Side-chain changes in a minibinder against an ABC transporter protein

The target is an ABC transporter domain-containing protein, and the sequence used here may cover just one domain of it. The site combines a helical patch of methionine and aromatic side chains, bordered by acidic residues, with neighboring loops and strands that carry both hydrophobic and charged groups.

The target sequence is: MLDLLSLKSVSKKYGIKQALNNINLNIPAGKIVGLFGPKGGGRTTLMKIITGVLNQTEGVVSIDGVEPNEITKSYVAYLPDKIFLEENMTIKDTISMHADFYEDFSKDRAYEMFNDLKIPDKFKIKALSKENRRKLQAILIMSRNAKLYVLDEPFLDTDNNARDYILKIILSNYNRNATVLISTILTPEVERIIDEVVFIKDGEIVLYDAAEKIRNEKGCSIDEYFKEVFNVS

The starting binder, 75 residues long, meets the site with two helices: MKKKLTPKEQAELLDKWLIEFLKAQGRAFLEQIEKEGIKDPESIPEILGNQFSDILTGYRKRMKKIKEAEARGEN

Backbone model:
Amino acid sequence: MLDLLSLKSVSKKYGIKQALNNINLNIPAGKIVGLFGPKGGGRTTLMKIITGVLNQTEGVVSIDGVEPNEITKSYVAYLPDKIFLEENMTIKDTISMHADFYEDFSKDRAYEMFNDLKIPDKFKIKALSKENRRKLQAILIMSRNAKLYVLDEPFLDTDNNARDYILKIILSNYNRNATVLISTILTPEVERIIDEVVFIKDGEIVLYDAAEKIRNEKGCSIDEYFKEVFNVS
Amino acid sequence: MKKKLTPKEQAELLDKWLIEFLKAQGRAFLEQIEKEGIKDPESIPEILGNQFSDILTGYRKRMKKIKEAEARGEN
């Protein structure tokens, strides 16, 4: 069985600071994997290395058996934790731009999801609430037909309704043979969809295991175990 | 009244999209610096270079298809 994502002895240094230290991680295709850890523990750095935004200092990253290159990047979809939308563009032009720049992007799927928002596509991005900007970003990413979706804080600054909408977009639209790597705050809704759990702290993998195995062995939710492991009240 | 864009018009629109994509990327980078500061100046060329390369790859692939359609006389 081949791993979709493989990191072998991956380290990242920012000058003298060790941002990641000897990361080993093998994730198969077809999984929803939760990445959890305290702030500053390496989650975003790890996601940037996986997506090819950053290069590792040491070690090997492999996606679908191949080191990152132009071809592997074409089937990795990255939702960063920041708003990447251009405020002065219309929603229509934004969708068109992504359809032009990504060969695997489906404009029809984008509009199927977007029409549920009941917002005219002639509105400029700056007229959207923060929640609706987050929804649009999720729509753009999930309109791609990727092998690996890397989602960094997709629910940041959203209320429960926006979170539930974005979760629906992710679950209803990802390729079932693909893997979703998601970094988010644990809620009952999110915890129910996670197949595997990665805990990271101080640039090191603390835990990688099946979510159900953890719940069965520890007798508690993943959120409860996270709080125990990371000593969070 | 909207009509189908010619290959020349598609290329002009793609150039506009490239500019807008680069603006969005630059703005996001500046917002990161304002919020977090410059934590590792050695990684800046790496991040910007990889992101620009990704955008330019999309632009080149799409422009190639537009130019091929123009050469075949398609509209």

All structures and binding outcomes described here come from computation, not from experiment. Each candidate is made from the best design so far, called the incumbent, and compared with it.

What does W17H/E46L do? The binder's Trp17, in the first helix, lies against target Met89, Asp93, Met97 and Phe101 and hydrogen bonds to Asp100. Its Glu46, in the second helix, pairs with target Lys12, touches Leu54 and hydrogen bonds to Asn55. The candidate is expected to reduce affinity sharply, and no reliable bound structure emerges. Losing the broad indole surface, the polar contacts or both could be responsible.

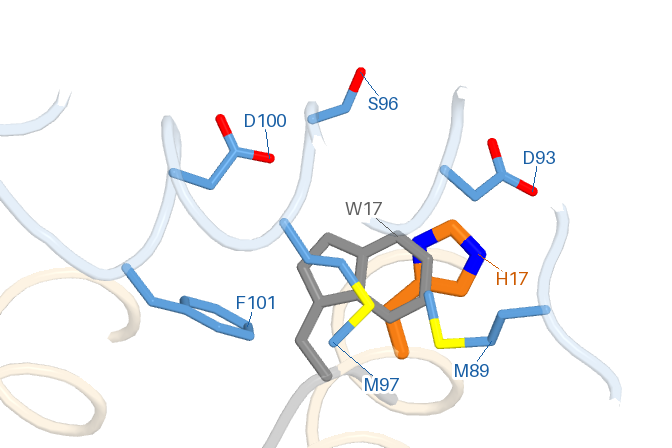
W17H, with the old side chain in gray, the new one in orange and target residues, including Met89, Met97 and Asp100, in blue. Each close-up shows one of several predicted models, with close polar atoms joined by dashes; the description keeps to bonds found in a majority of the models.

How does E46D/K65Y fare, shortening that same glutamate and replacing a binder lysine that forms a salt bridge with target Glu103? Predicted affinity is greatly reduced, and the binder's placement becomes uncertain. Aspartate keeps the charge but may fall short of target Lys12 and Asn55, while tyrosine cannot form the lysine's salt bridge.

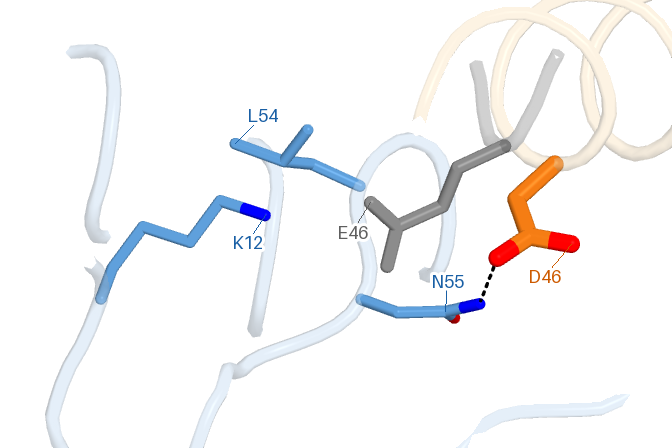
E46D beside target Lys12, Leu54 and Asn55.

What about E20L/Q51V? Binder Glu20 rests on target Met89, close to the negative charge of Glu86, and binder Gln51 touches target Val53. This pair is expected to enhance affinity greatly, and it becomes the incumbent. Leu20 sits against target Glu86 and Met89, and Val51 keeps the Val53 contact. Relief of charge repulsion and a better hydrophobic match are plausible reasons, though their shares cannot be separated. Elsewhere, binder Trp17 gains target Ser96 but loses Phe101 and its hydrogen bond to Asp100, and binder Glu46 leaves target Leu54.

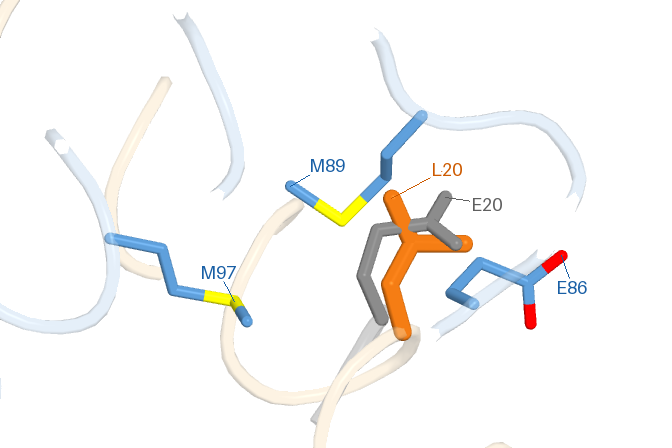
E20L with target Glu86, Met89 and Met97.

What follows from L20P/K61A, which replaces the new leucine on target Glu86 and Met89, along with a binder lysine that only grazes target Glu70 and Glu103? A steep reduction in affinity is expected, with no dependable model of the complex. Proline is the likelier cause, since it lacks the backbone NH that a helix uses for hydrogen bonding.

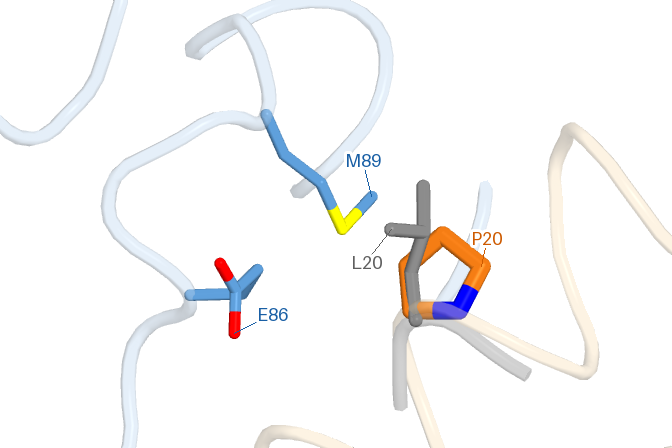
L20P next to target Glu86 and Met89.

How does the interface respond to A24E/Y59T? Binder Ala24 touches target Glu86, and binder Tyr59 leans on target Phe101. The changes are expected to reduce affinity strongly, and the binding mode is unresolved. Glutamate probably puts like charges together, while threonine offers Phe101 much less surface than an aromatic ring does.

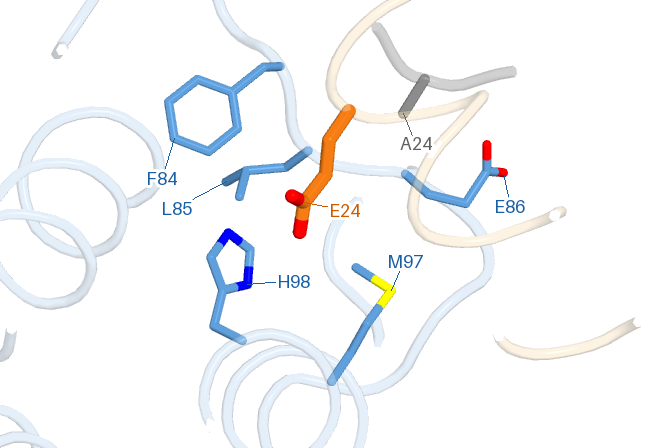
A24E overlaid on the incumbent's pose, near target Phe84, Leu85 and Glu86.

And L18E/K39V, where binder Leu18 contacts target Phe101 and the binder's loop residue Lys39 just brushes target Tyr14? Modelled affinity is much reduced, with no trustworthy arrangement of the two chains. The cost of pressing a carboxylate against a nonpolar ring seems a likelier explanation than the loss of a marginal loop contact.

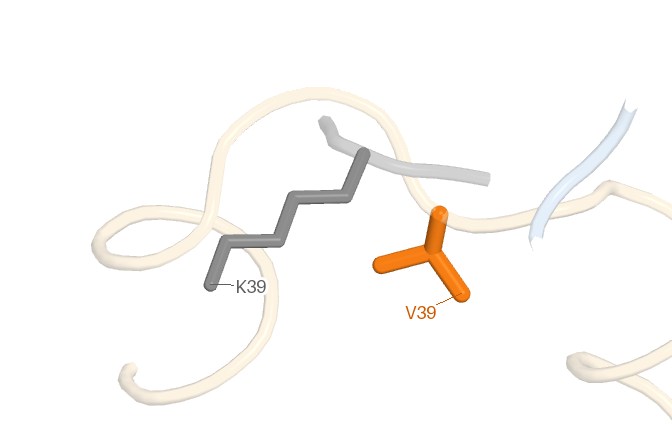
K39V, with no target residue near enough to be drawn.

What happens with A24Y/A28D? These binder alanines face target Glu86 and Phe84, respectively. The candidate is expected to reduce affinity severely and cannot be placed with confidence. Small side chains may be what lets the first helix approach closely, in which case tyrosine would crowd the surface and aspartate would bury a charge against Phe84.

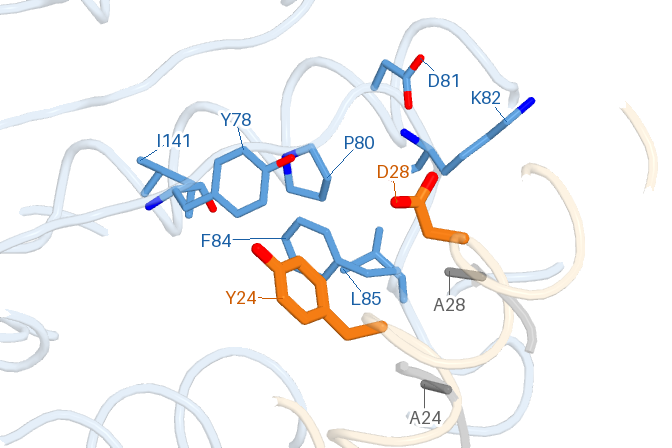
A24Y/A28D overlaid on the incumbent's pose, with target residues including Tyr78, Lys82, Phe84 and Leu85.

Which way does D40Y/I55W move things, given that binder Asp40 touches target Tyr14 and binder Ile55 touches target Phe101? It is expected to reduce affinity by a wide margin, leaving no reliable contacts to inspect. Aromatic rings can pair well, but they need room, and tryptophan may not fit among the binder side chains already gathered around Phe101.

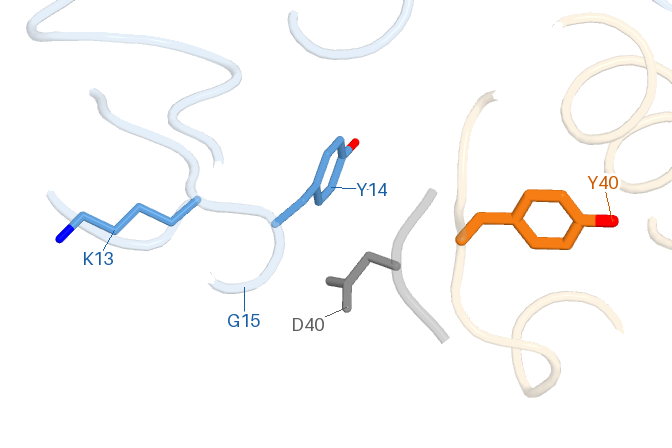
D40Y overlaid on the incumbent's pose, beside target Lys13, Tyr14 and Gly15.

What comes of W17I/A24K? In the incumbent, Trp17 spans target Met89, Asp93, Ser96, Met97 and Asp100, and Ala24 meets target Glu86. Expected affinity is heavily reduced, and the complex is poorly defined. Isoleucine has neither the reach nor the hydrogen bond donor of tryptophan. Lysine could in principle attract Glu86, but it may be too large for this position.

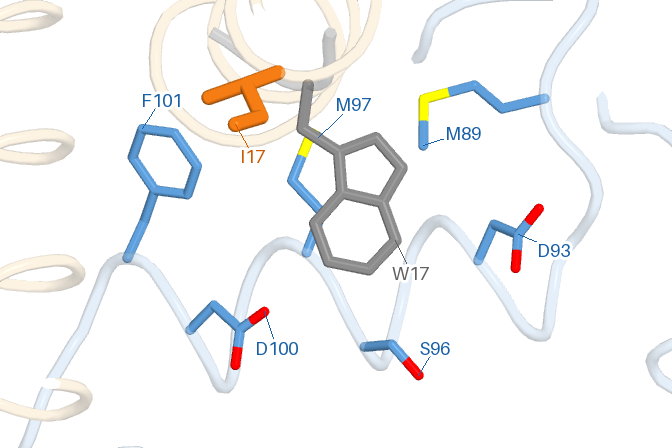
W17I overlaid on the incumbent's pose, with target residues including Met89, Met97 and Asp100.

How about F21V/N50M? Binder Phe21 nestles among target Met97, His98, Phe101 and Tyr102, while binder Asn50 hydrogen bonds to the backbone of target Gly52 and Val53. A large reduction in affinity is predicted, without a credible bound structure. Valine probably leaves much of the ring's space empty, and the methionine side chain cannot donate those hydrogen bonds, though whether they matter is not settled here.

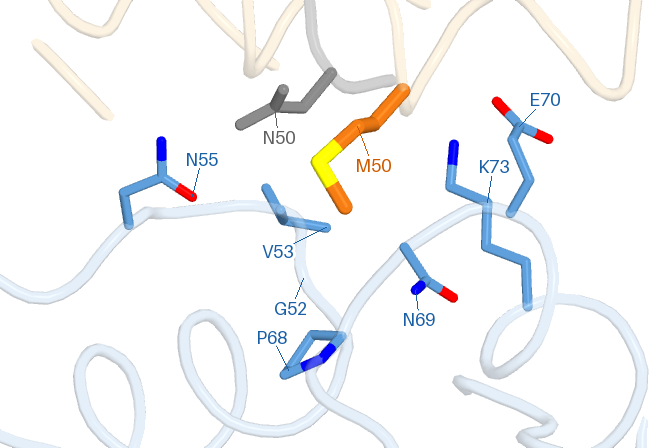
N50M near target Gly52, Val53, Asn55 and Lys73.

What is the effect of L18I/V51I, at the binder positions touching target Phe101 and Val53, respectively? Although both changes are conservative, they are expected to reduce affinity drastically. The binder has no well-defined placement, so contacts do not explain the result. Side-chain shape may matter at one or both positions, beyond hydrophobicity alone.

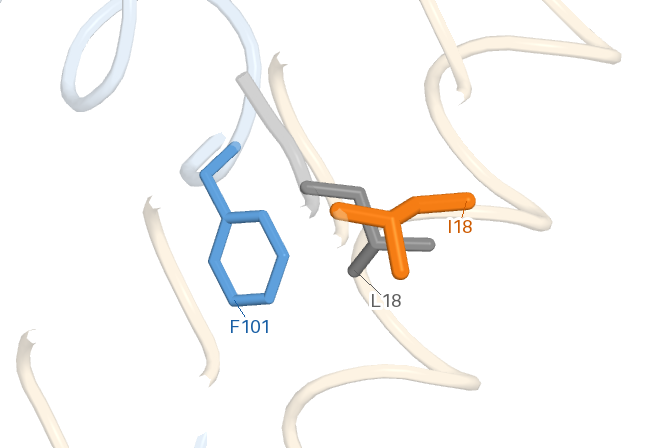
L18I beside target Phe101.

Where does W17R/V51A land, replacing the binder tryptophan that stretches from target Met89 to Asp100 and trimming the valine on target Val53? It is expected to leave affinity about unchanged, and the incumbent stays. Arg17 forms salt bridges with target Asp93 and Asp100, hydrogen bonds to Ser96 and lies along Met97 and Phe101. Ala51 makes no lasting target contact, but binder Phe29 now reaches target Val53, and binder Leu14 reaches target Asp100. Arginine seems to suit this spot by combining a long packing surface with a charge that complements the acidic border.

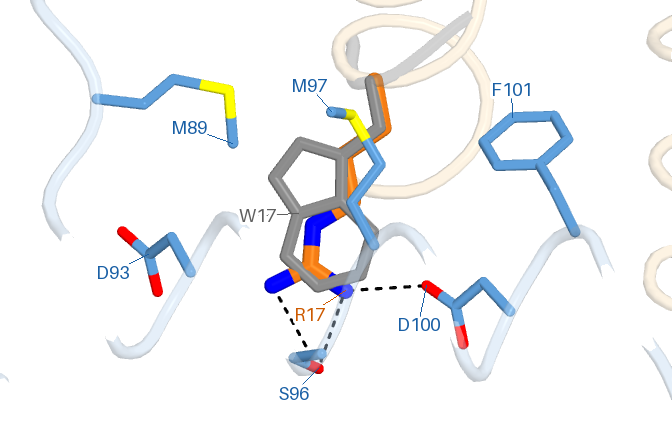
W17R with target Asp93, Ser96, Met97, Asp100 and Phe101.

What does F21I/I47L bring? Binder Phe21 sits in the cluster of target Met97, His98, Phe101 and Tyr102, and binder Ile47 touches target Val53 and Leu54. The pair is expected to reduce affinity greatly, and no convincing complex results. As with valine, a branched aliphatic residue at position 21 may be a poor substitute for the ring, although the change at position 47 could contribute.

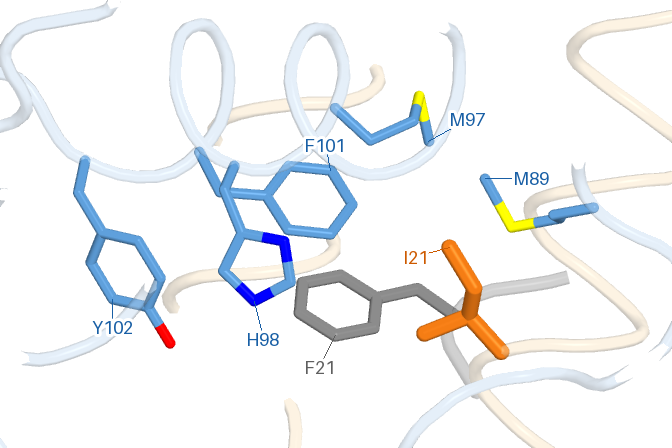
F21I among target Met97, His98, Phe101 and Tyr102.

How does K35D/N50H compare? Binder Lys35 lies near the positive charge of target Lys82, and binder Asn50 bonds to the backbone of target Gly52 and Val53. This candidate is expected to enhance affinity, and both changes are carried forward. Asp35 forms a salt bridge with Lys82, while His50 rests on Val53 without the backbone hydrogen bonds. Binder Ile47 also trades target Val53 for Lys48, and binder Lys61 gains a salt bridge with target Glu103. Turning repulsion into attraction is a plausible reason, but neither change is tested alone.

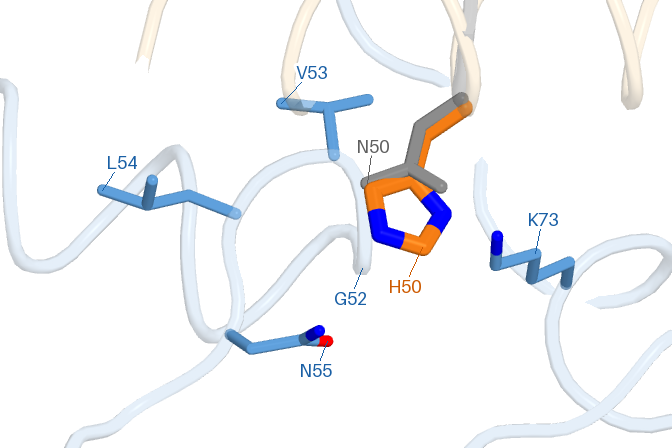
N50H near target Gly52, Val53, Leu54, Asn55 and Lys73.

What of E36L/Y59F? In the incumbent, Glu36 touches target Thr44 and pairs with Lys48, and Tyr59 contacts target Phe101. Predicted affinity is sharply reduced, and the bound geometry is uncertain. Leucine gives up a salt bridge, which seems the likelier cost because phenylalanine keeps the ring, but a role for the tyrosine hydroxyl cannot be excluded.

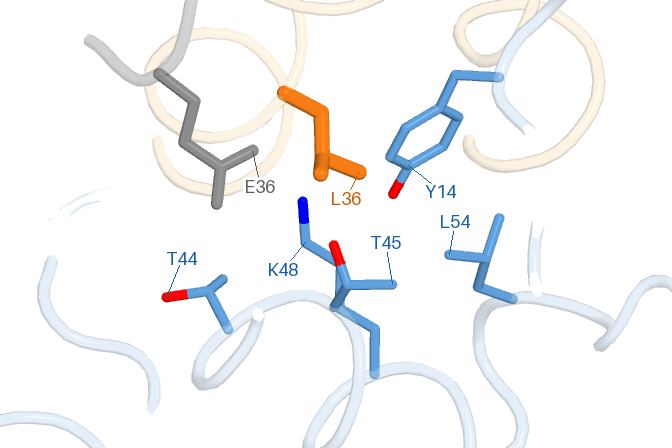
E36L overlaid on the incumbent's pose, with target residues including Thr44 and Lys48.

The best design overall carries E20L/K35D/N50H/Q51V, a combination expected to enhance affinity greatly over the start. Its sequence is: MKKKLTPKEQAELLDKWLILFLKAQGRAFLEQIEDEGIKDPESIPEILGHVFSDILTGYRKRMKKIKEAEARGEN

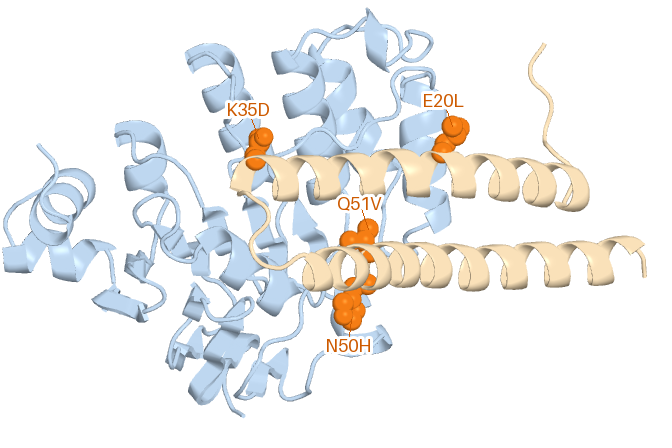
The whole final complex, with the target in pale blue, the binder in pale orange and the side chains that differ from the start as orange spheres.

The predictions favor a binder that surrounds target Phe101 with closely fitted side chains: Leu14, Leu18, Phe21, Ile55 and Tyr59. Next to this core, binder position 17 suits a long side chain that can both pack and meet polar groups, as tryptophan and arginine do. The favored binder also has leucine at 20 against target Met89, alanines at 24 and 28, isoleucine at 47 against target Lys48 and Leu54, and histidine and valine at 50 and 51 over target Val53.

Around these contacts, the predictions favor complementary charge. Binder Asp35, Glu36 and Asp54 face target Lys82, Lys48 and Lys73, respectively. Binder Arg62 meets target Asp100, binder Lys61 and Lys65 meet target Glu103, and binder Glu46 hydrogen bonds to target Asn55. Because the changes come in pairs, advice on any single position is an inference. The patterns to avoid are like charges near target Glu86 or Lys82, carboxylates against target Phe84 or Phe101, proline within the first helix, bulk at binder positions 24 and 55, and loss of the ring at 21.